An arginine on a strand of the target lies amid the site considered here, with a methionine, a leucine and a phenylalanine offering nonpolar surface nearby. The target is an Actinomycetota protein annotated as containing the C-terminal domain of TRM61, the catalytic subunit of tRNA (adenine(58)-N(1))-methyltransferase. All structures and binding effects described here are computed, and none is measured.

Target sequence: MQLIGSDYDRIVLDLPEPWRVIDHVENCLRPGGIIVSYSPSIMQVSKLTDRLKRDNYAMTKTQEILSRSWHVEGRAVRPDHRMVAHTGFITSTRFLESNSFS

Starting binder, an 82-residue minibinder: PPGAKVYHILNDYGLPDILLAILFRGRKYAIDFDEQPSGLWDVEIERPIDRQAHKIAEATIDADFRSDEDVIDAGKRLLAAL

Co-folded model of the target and the binder:
Amino acid sequence: MQLIGSDYDRIVLDLPEPWRVIDHVENCLRPGGIIVSYSPSIMQVSKLTDRLKRDNYAMTKTQEILSRSWHVEGRAVRPDHRMVAHTGFITSTRFLESNSFS
Amino acid sequence: PPGAKVYHILNDYGLPDILLAILFRGRKYAIDFDEQPSGLWDVEIERPIDRQAHKIAEATIDADFRSDEDVIDAGKRLLAAL
């Protein structure tokens, strides 16, 4: 038990291989806390999601972030096709203790 | 109490976000109670813990949680209504 407390409500990961650090994150995260991870590719999301398919995680969600610019000049209004870009994925989940249901 | 655990964090507004992990009639559920600035609670229920866990219900409720027992009771009442 730590005298000063160090449990975080949420931890944000912006790392190439977030599945490799989940064990360490669990040591710092308050039970019920949130892990949020940014991934540039769906393959990284897949590997992270596989790591999170455990009894001690719930509410796992992935959102894709996309941006698109619009050209607006007088009456000429159209999407800027040059500026439609994929920017990545955000995966979030809630951490539970190992025997939360026992 | 066996079969239920209550977890507390703060949401982005600095308000309570309460997560209930509960065994109800032999089935595992996770229920999130997320207080909004309106004073109401956004509730999400899911069956966690298989490779295909998914949301089964959501609601907005007006509740006053004075203890973990109040959260567990609210969770049981919501699950019984499904």
């Amino acid at each position: 038990m730590q005298l000063i407390g160090s449990d975080y409500d949420r931890i944000v990961l912006d790392l190439p291989e977030p599945w490799r650090v989940i064990d360490h994150v669990e040591n710092c995260l308050r039970p019920g806390g949130i892990i949020v991870s940014y991934s540039p590719s769906i393959m990284q999301v897949s590997k992270l999601t596989d790591r999170l398919k455990r009894d001690n995680y719930a509410m796992t969600k992935t959102q894709e972030i996309l941006s698109r610019s619009w050209h607006v000049e007088g009456r000429a209004v159209r999407p800027d096709h040059r500026m439609v870009a994929h920017t990545g994925f955000i995966t979030s989940t809630r951490f539970l203790e190992s025997n939360s249901f026992s | 109490p066996p079969g239920a655990k209550v977890y507390h964090i703060l949401n982005d507004y600095g308000l309570p976000d309460i997560l209930l992990a509960i065994l109800f009639r032999g089935r595992k559920y996770a229920i999130d109670f997320d207080e909004q600035p309106s004073g109401l609670w956004d509730v999400e229920i899911e069956r966690p813990i298989d490779r295909q866990a998914h949301k089964i219900a959501e609601a907005t409720i007006d509740a006053d949680f004075r203890s973990d027992e109040d959260v567990i009771d609210a969770g049981k009442r919501l699950l019984a209504a499904l």

The binder meets the target mainly through its strands. Each candidate is built on, and compared with, the best design so far, called the reference. Changes always refer to the binder.

## Candidate 1: L10R, E44P, E46D

With the starting design as the baseline, L10R, E44P and E46D together sharply lower predicted affinity. No reliable pose emerges. In the reference, the backbone of Leu10 on strand 1 hydrogen-bonds to the target's Asp9 and Arg10. On strand 4, Glu44 forms a salt bridge with target Lys61, and Glu46 hydrogen-bonds to the backbone of target Met59. Proline suits strands poorly and aspartate shortens the reach, but blame cannot be apportioned.

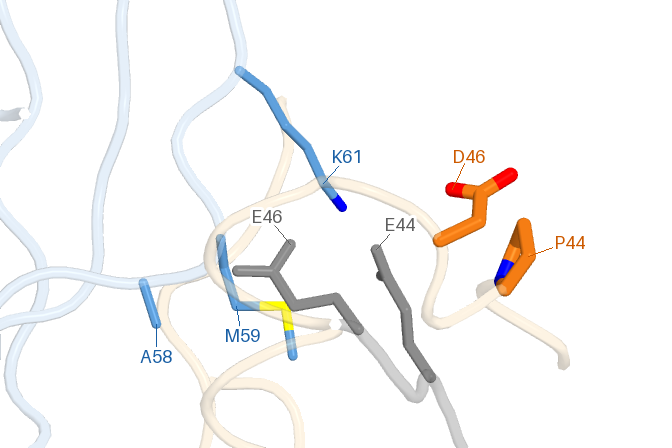
E44P and E46D laid onto the reference pose near target Ala58, Met59 and Lys61, with old side chains gray, new ones orange and target residues blue. Each close-up shows one of several predicted models, with close polar atoms joined by dashes; the description keeps to bonds found in a majority of the models.

## Candidate 2: K5S, E44P, I49L

K5S, E44P and I49L likely make this a much looser binder than the reference. Its placement is again uncertain. Lys5 on strand 1 originally rests against the target's Ser100, and Ile49 on strand 4 against the target's Asp55. The shared Pro44 is a natural suspect, since it removes a backbone hydrogen-bond donor, though it is never tested alone.

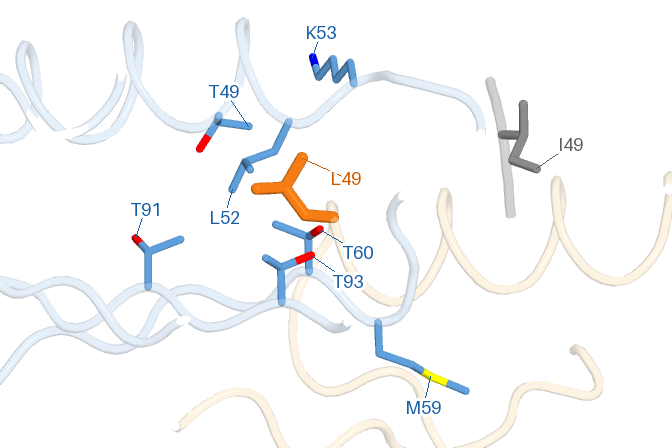
I49L laid onto the reference pose, with target Thr49, Leu52, Lys53 and Met59.

## Candidate 3: I31V

What I31V does to predicted binding, relative to the reference, is essentially nothing. This strand 3 residue only grazes the target's Met59 in either form. Valine keeps the branched, nonpolar character that suits a strand, so the missing carbon apparently matters little. Ile31 stays.

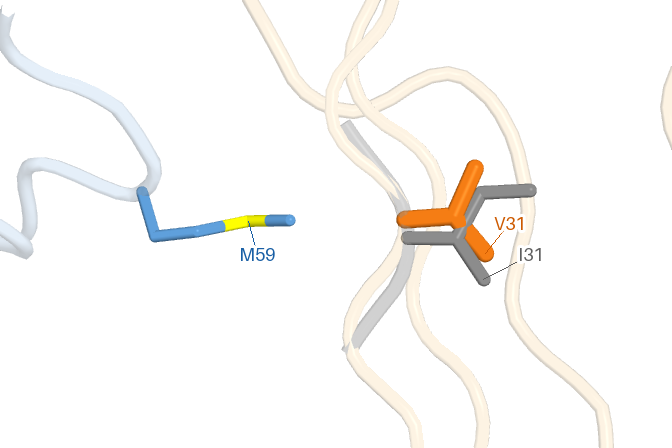
I31V beside target Met59.

## Candidate 4: L10F

Against the target, the L10F form is predicted to perform worse than the reference. Leu10 bonds to the target's Asp9 and Arg10 through its backbone, which phenylalanine could also do in principle, yet the variant has no dependable pose. The larger ring may disturb how strand 1 sits, although the contacts do not establish this. Leu10 stays.

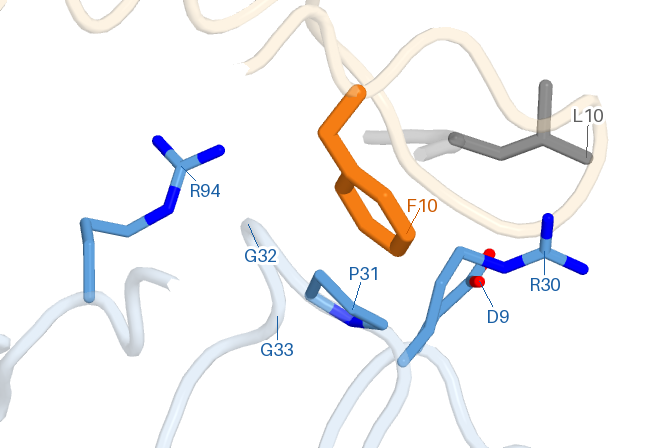
L10F laid onto the reference pose, with target Asp9, Arg30, Pro31 and Arg94.

## Candidate 5: D17N, R51G

Per the model, binding after D17N and R51G moves upward from the reference. On strand 2, residue 17 trades its salt bridge with the target's Arg94 for a hydrogen bond. In the loop after strand 4, Arg51 has a backbone hydrogen bond to target Lys53, whereas Gly51 only brushes Lys53 and target Arg54. These lighter contacts do not explain the gain, though glycine may let the loop settle more comfortably. This becomes the reference.

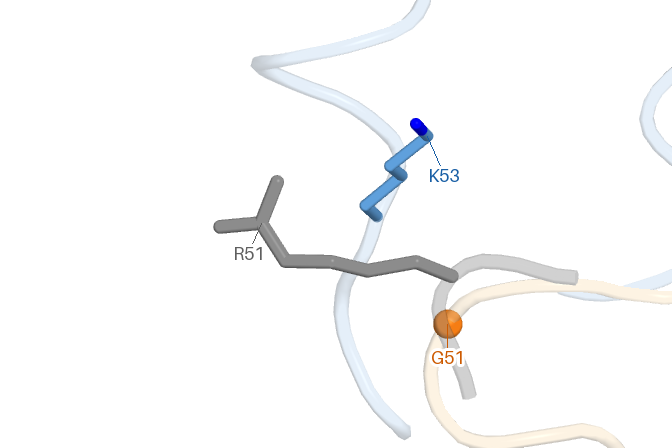
R51G beside target Lys53.

## Candidate 6: N17M, D32E

The N17M and D32E pair leaves predicted affinity about where it is. Met17 lies against the target's Arg94 and replaces the asparagine's hydrogen bond with one involving backbone. On strand 3, Glu32 preserves the aspartate's salt bridge to Arg94 and its contact with target Met59. The binder's Gly51 gains hydrogen bonds while Tyr7 and Leu10 lose some, which may even out. Neither change is kept.

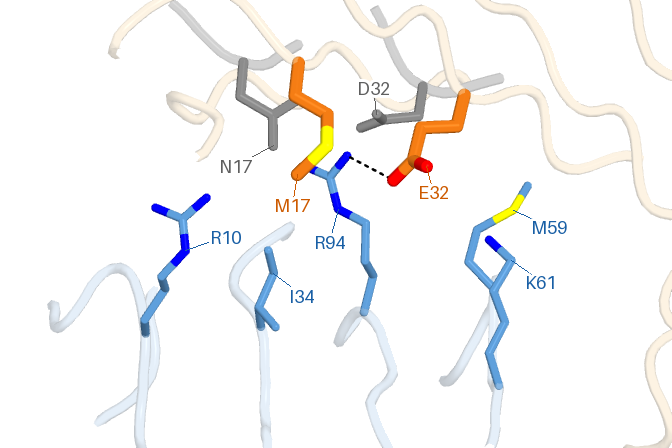
N17M and D32E among target Arg10, Ile34, Met59, Lys61 and Arg94.

## Candidate 7: P48F

With the reference as the baseline, P48F raises predicted affinity. Pro48 on strand 4 has no persistent contact in that design, while Phe48 nestles among the target's Asp55, Tyr57, Ala58, Leu96 and Phe101. The ring plausibly fills a largely nonpolar hollow that proline leaves open. Elsewhere, the binder's Gly51 gains a backbone-to-backbone hydrogen bond with target Arg54, and Leu10 loses its bond to target Asp9. Phe48 is carried forward.

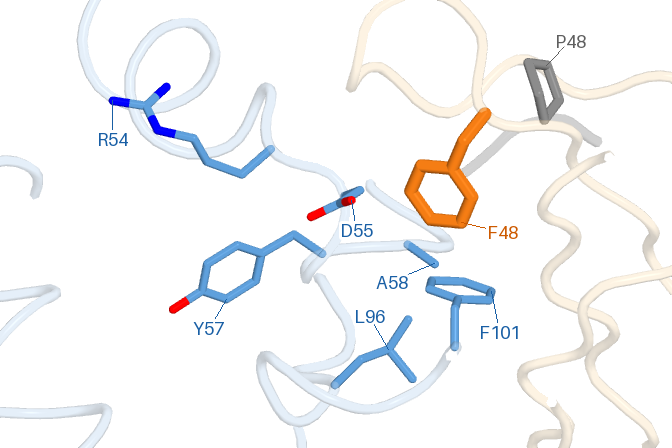
P48F among target Asp55, Tyr57, Ala58, Leu96 and Phe101.

## Candidate 8: N17D, D50N

N17D and D50N likely leave the binder neither tighter nor looser than the reference. Asp17 restores the salt bridge to the target's Arg94, and loop residue 50 stays free of lasting contact either way. Unless the changes cancel, a charge at 17 offers little over a hydrogen bond. The reference stands.

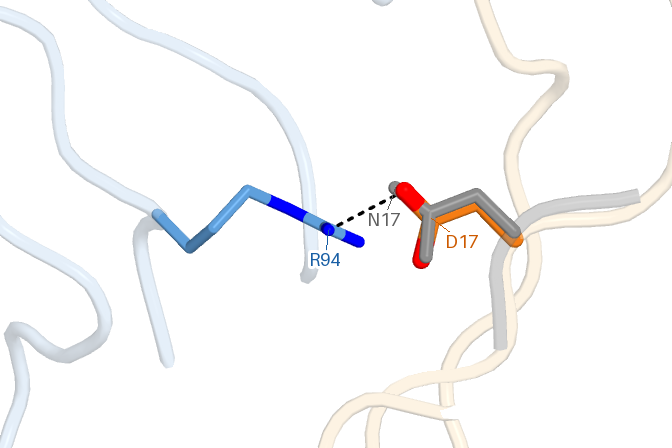
N17D beside target Arg94.

## Candidate 9: G3A, E44S, E46V

What G3A, E44S and E46V do to predicted binding is reduce it greatly from the reference. Ala3, in the opening loop, loses glycine's backbone pairing with the target's Ser102. Ser44 and Val46 still touch target Met59, but give up the salt bridge to target Lys61 and the hydrogen bond to the Met59 backbone, respectively. The binder's Leu19 also parts from Met59. Any of these losses could contribute, and the changes are dropped.

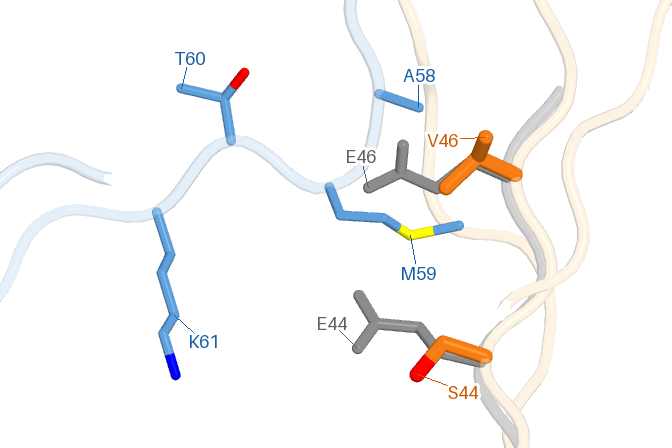
E44S and E46V along target Ala58, Met59, Thr60 and Lys61.

## Candidate 10: A21L, D32L

Against the target, the A21L and D32L form is modelled as on a par with the reference. Leu21 on strand 2 meets the same target residues as alanine, Leu96 and Phe101. Leu32 keeps the contact with target Met59 but forfeits the salt bridge to target Arg94. New contacts, such as binder Leu23 against Phe101, may offset that loss and others at the binder's Gly3 and Tyr7. Neither change is adopted.

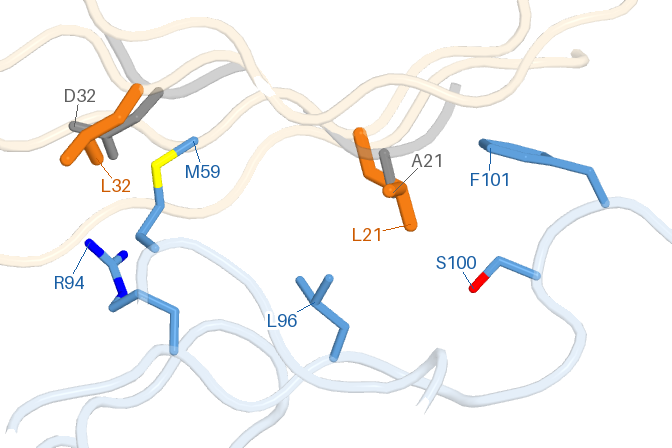
A21L and D32L with target Met59, Arg94, Leu96 and Phe101.

## Candidate 11: A4L, E46I

Per the model, binding after A4L and E46I falls far below the reference. Residue 4 on strand 1 only skims the target's Ser100 before and after. Ile46 stays against target Met59 but has no side-chain group to bond to its backbone. The binder's Lys5, Leu19 and Ala21 also lose contacts. The missing bond at 46 echoes candidate 9 and is the likelier cause, though Leu4 cannot be excluded. The reference stands.

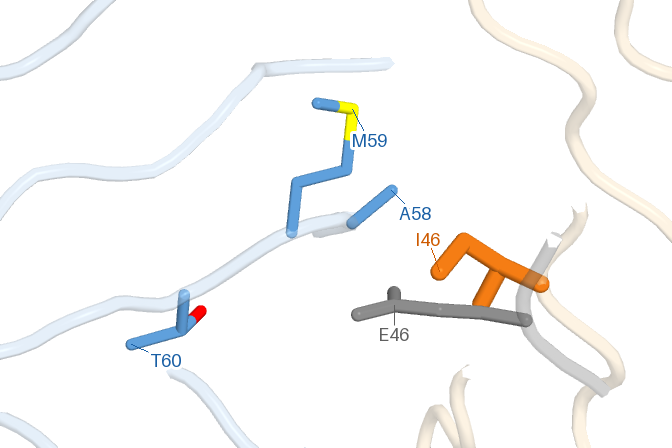
E46I beside target Ala58, Met59 and Thr60.

## Candidate 12: N17D, Q52E, L82Q

The N17D, Q52E and L82Q combination boosts predicted affinity over the reference. On strand 5, Glu52 keeps glutamine's contact with the target's Lys53 and adds a salt bridge. Asp17 regains its bridge to target Arg94, and terminal residue 82 makes no sustained contact in either form. Since N17D brings no evident gain in candidate 8, Glu52 is the most plausible contributor, without being isolated. All three are carried forward.

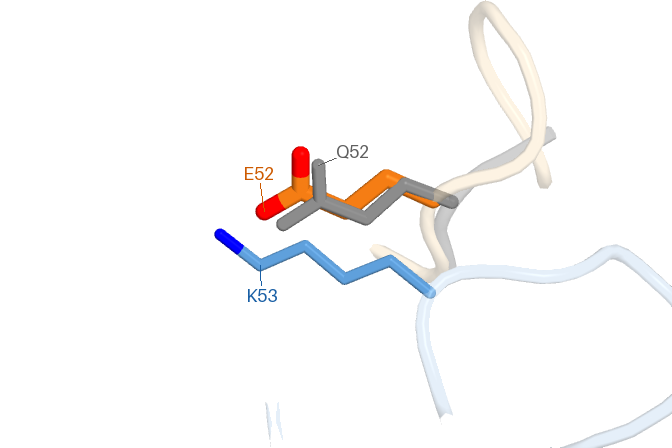
Q52E beside target Lys53.

## Candidate 13: I9E, I22L, E52R

With the reference as the baseline, I9E, I22L and E52R lower predicted affinity. Ile9 on strand 1 sits against the target's Ile34 and Arg94. Glu9 loses the Ile34 contact and bridges to target Arg30, but comes close to the target's negative Asp9. Arg52 puts a positive charge next to target Lys53 in place of a salt bridge. Residue 22 on strand 2 remains marginal to target Phe101. Repulsion at either site could explain the decline, and nothing is kept.

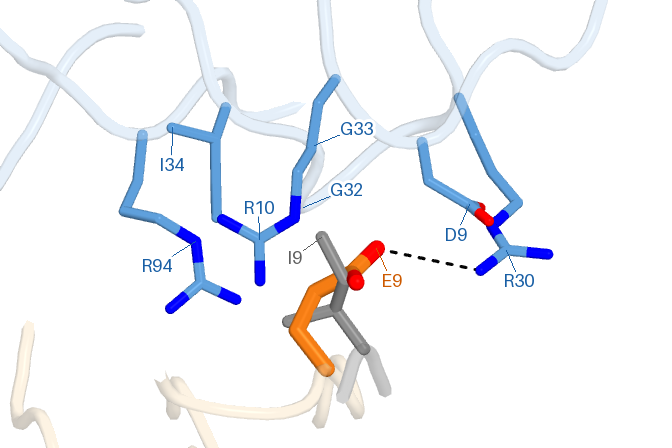
I9E among target Asp9, Arg10, Arg30, Ile34 and Arg94.

## Candidate 14: A4M, D17R

A4M and D17R likely make this a looser binder than the reference. Met4, like alanine, hardly reaches the target. Arg17 replaces the salt bridge with a like charge beside target Arg94, and the binder's Ala21 loses target Leu96. Given that neutral residues are tolerated at 17, repulsion is a better explanation than the lost bridge, although Met4 may contribute. The reference stands.

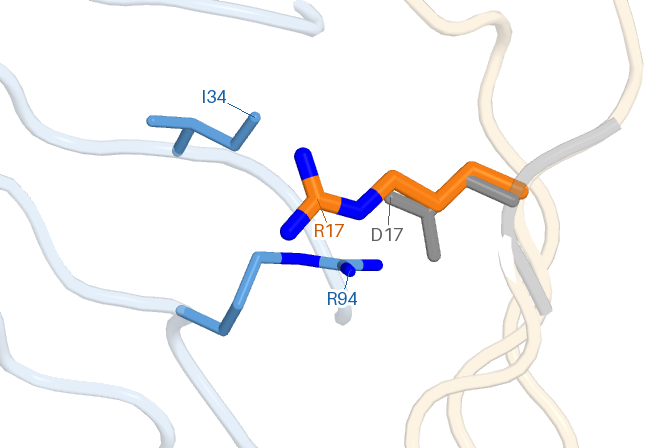
D17R with target Ile34 and Arg94.

## Candidate 15: G51I

What G51I does to predicted binding is cut it steeply relative to the reference. Gly51 pairs backbone to backbone with the target's Arg54, whereas the isoleucine variant cannot be placed with any certainty. A bulky residue branched near the backbone may crowd this close approach or resist the loop's shape. The starting arginine does allow a pose, so size alone is unlikely to be the cause. Gly51 stays.

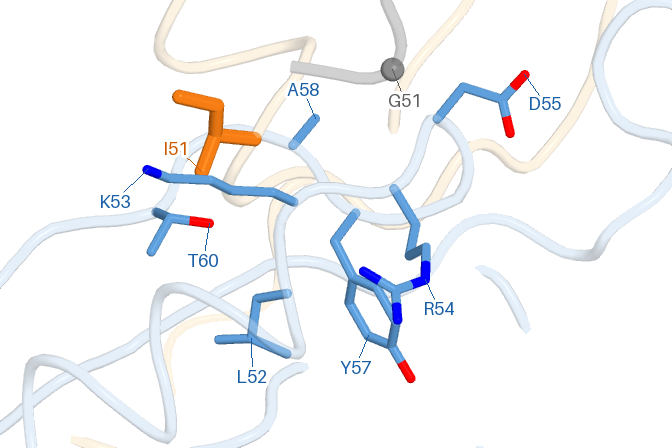
G51I laid onto the reference pose, with target Lys53, Arg54, Asp55 and Tyr57.

## Candidate 16: I31R, E44Q

Against the target, the I31R and E44Q form is expected to perform far worse than the reference. No trustworthy pose is found. Gln44 lacks the charge that pairs glutamate with the target's Lys61. Arg31 introduces a charge at a nonpolar strand position that scarcely meets target Met59, so it might upset the binder's own fold. This pair cannot separate the effects, and both changes are discarded.

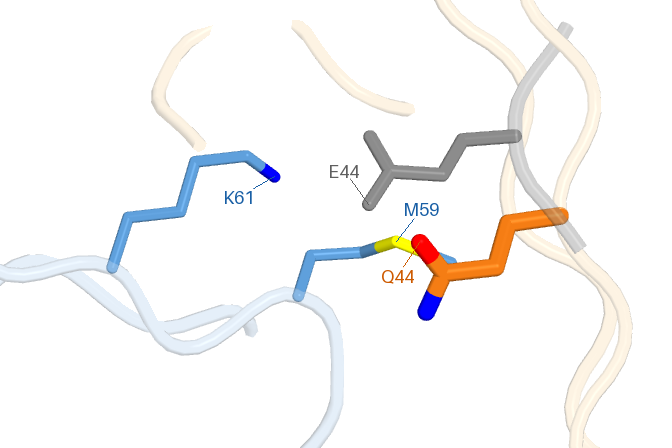
E44Q laid onto the reference pose, with target Met59 and Lys61.

## Candidate 17: E44M

Per the model, binding after E44M moves neither up nor down appreciably from the reference. Met44 keeps the contact with the target's Met59 and loses the salt bridge to target Lys61. That bridge therefore appears dispensable, at least when a long nonpolar side chain takes its place. This casts more suspicion on the accompanying changes in candidates 9 and 16. Glu44 stays.

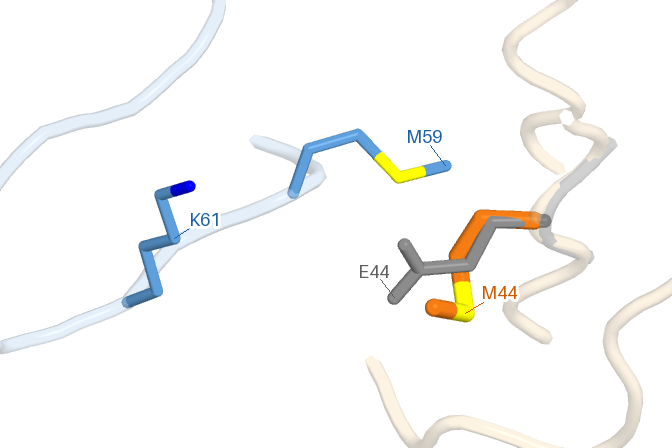
E44M beside target Met59 and Lys61.

## The resulting design

The best design is candidate 12, which differs from the start by P48F, R51G, Q52E and L82Q, with position 17 back at aspartate. It is predicted to bind far better than the start, and its modelled interface is confident.

Final binder: PPGAKVYHILNDYGLPDILLAILFRGRKYAIDFDEQPSGLWDVEIERFIDGEAHKIAEATIDADFRSDEDVIDAGKRLLAAQ

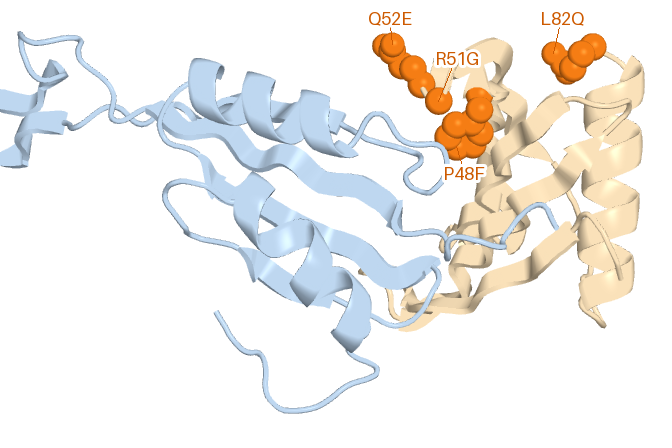
The whole final complex, with the target pale blue, the binder pale orange and side chains that differ from the start as orange spheres.

## What the target wants

The predictions favor phenylalanine at binder position 48, in the hollow lined by the target's Tyr57, Ala58, Leu96 and Phe101. This is the only gain traced to a single change. They also favor glycine at 51, close to the backbone of target Arg54, and glutamate at 52, opposite target Lys53. Glutamate at 46, bonded to the backbone of target Met59, is worth preserving: every candidate replacing it fares far worse, though always with other changes.

The binder's Tyr7, Ile9, Leu19 and Ala21 supply nonpolar contact around the target's Pro31, Ile34, Arg94 and Leu96, while Leu10 contributes a backbone bond. Binder Lys5, Asp12 and Lys28 pair with target Glu97, Arg10 and Asp55, respectively. Individual salt bridges can be negotiable: position 44 accepts methionine, and in combined changes 17 accepts asparagine or methionine and 32 accepts glutamate or leucine.

The predictions argue against isoleucine at 51 and phenylalanine at 10. On less direct evidence, they also discourage proline at 44, arginine at 31, an acid at 9, and positive charges facing the target's Arg94 or Lys53.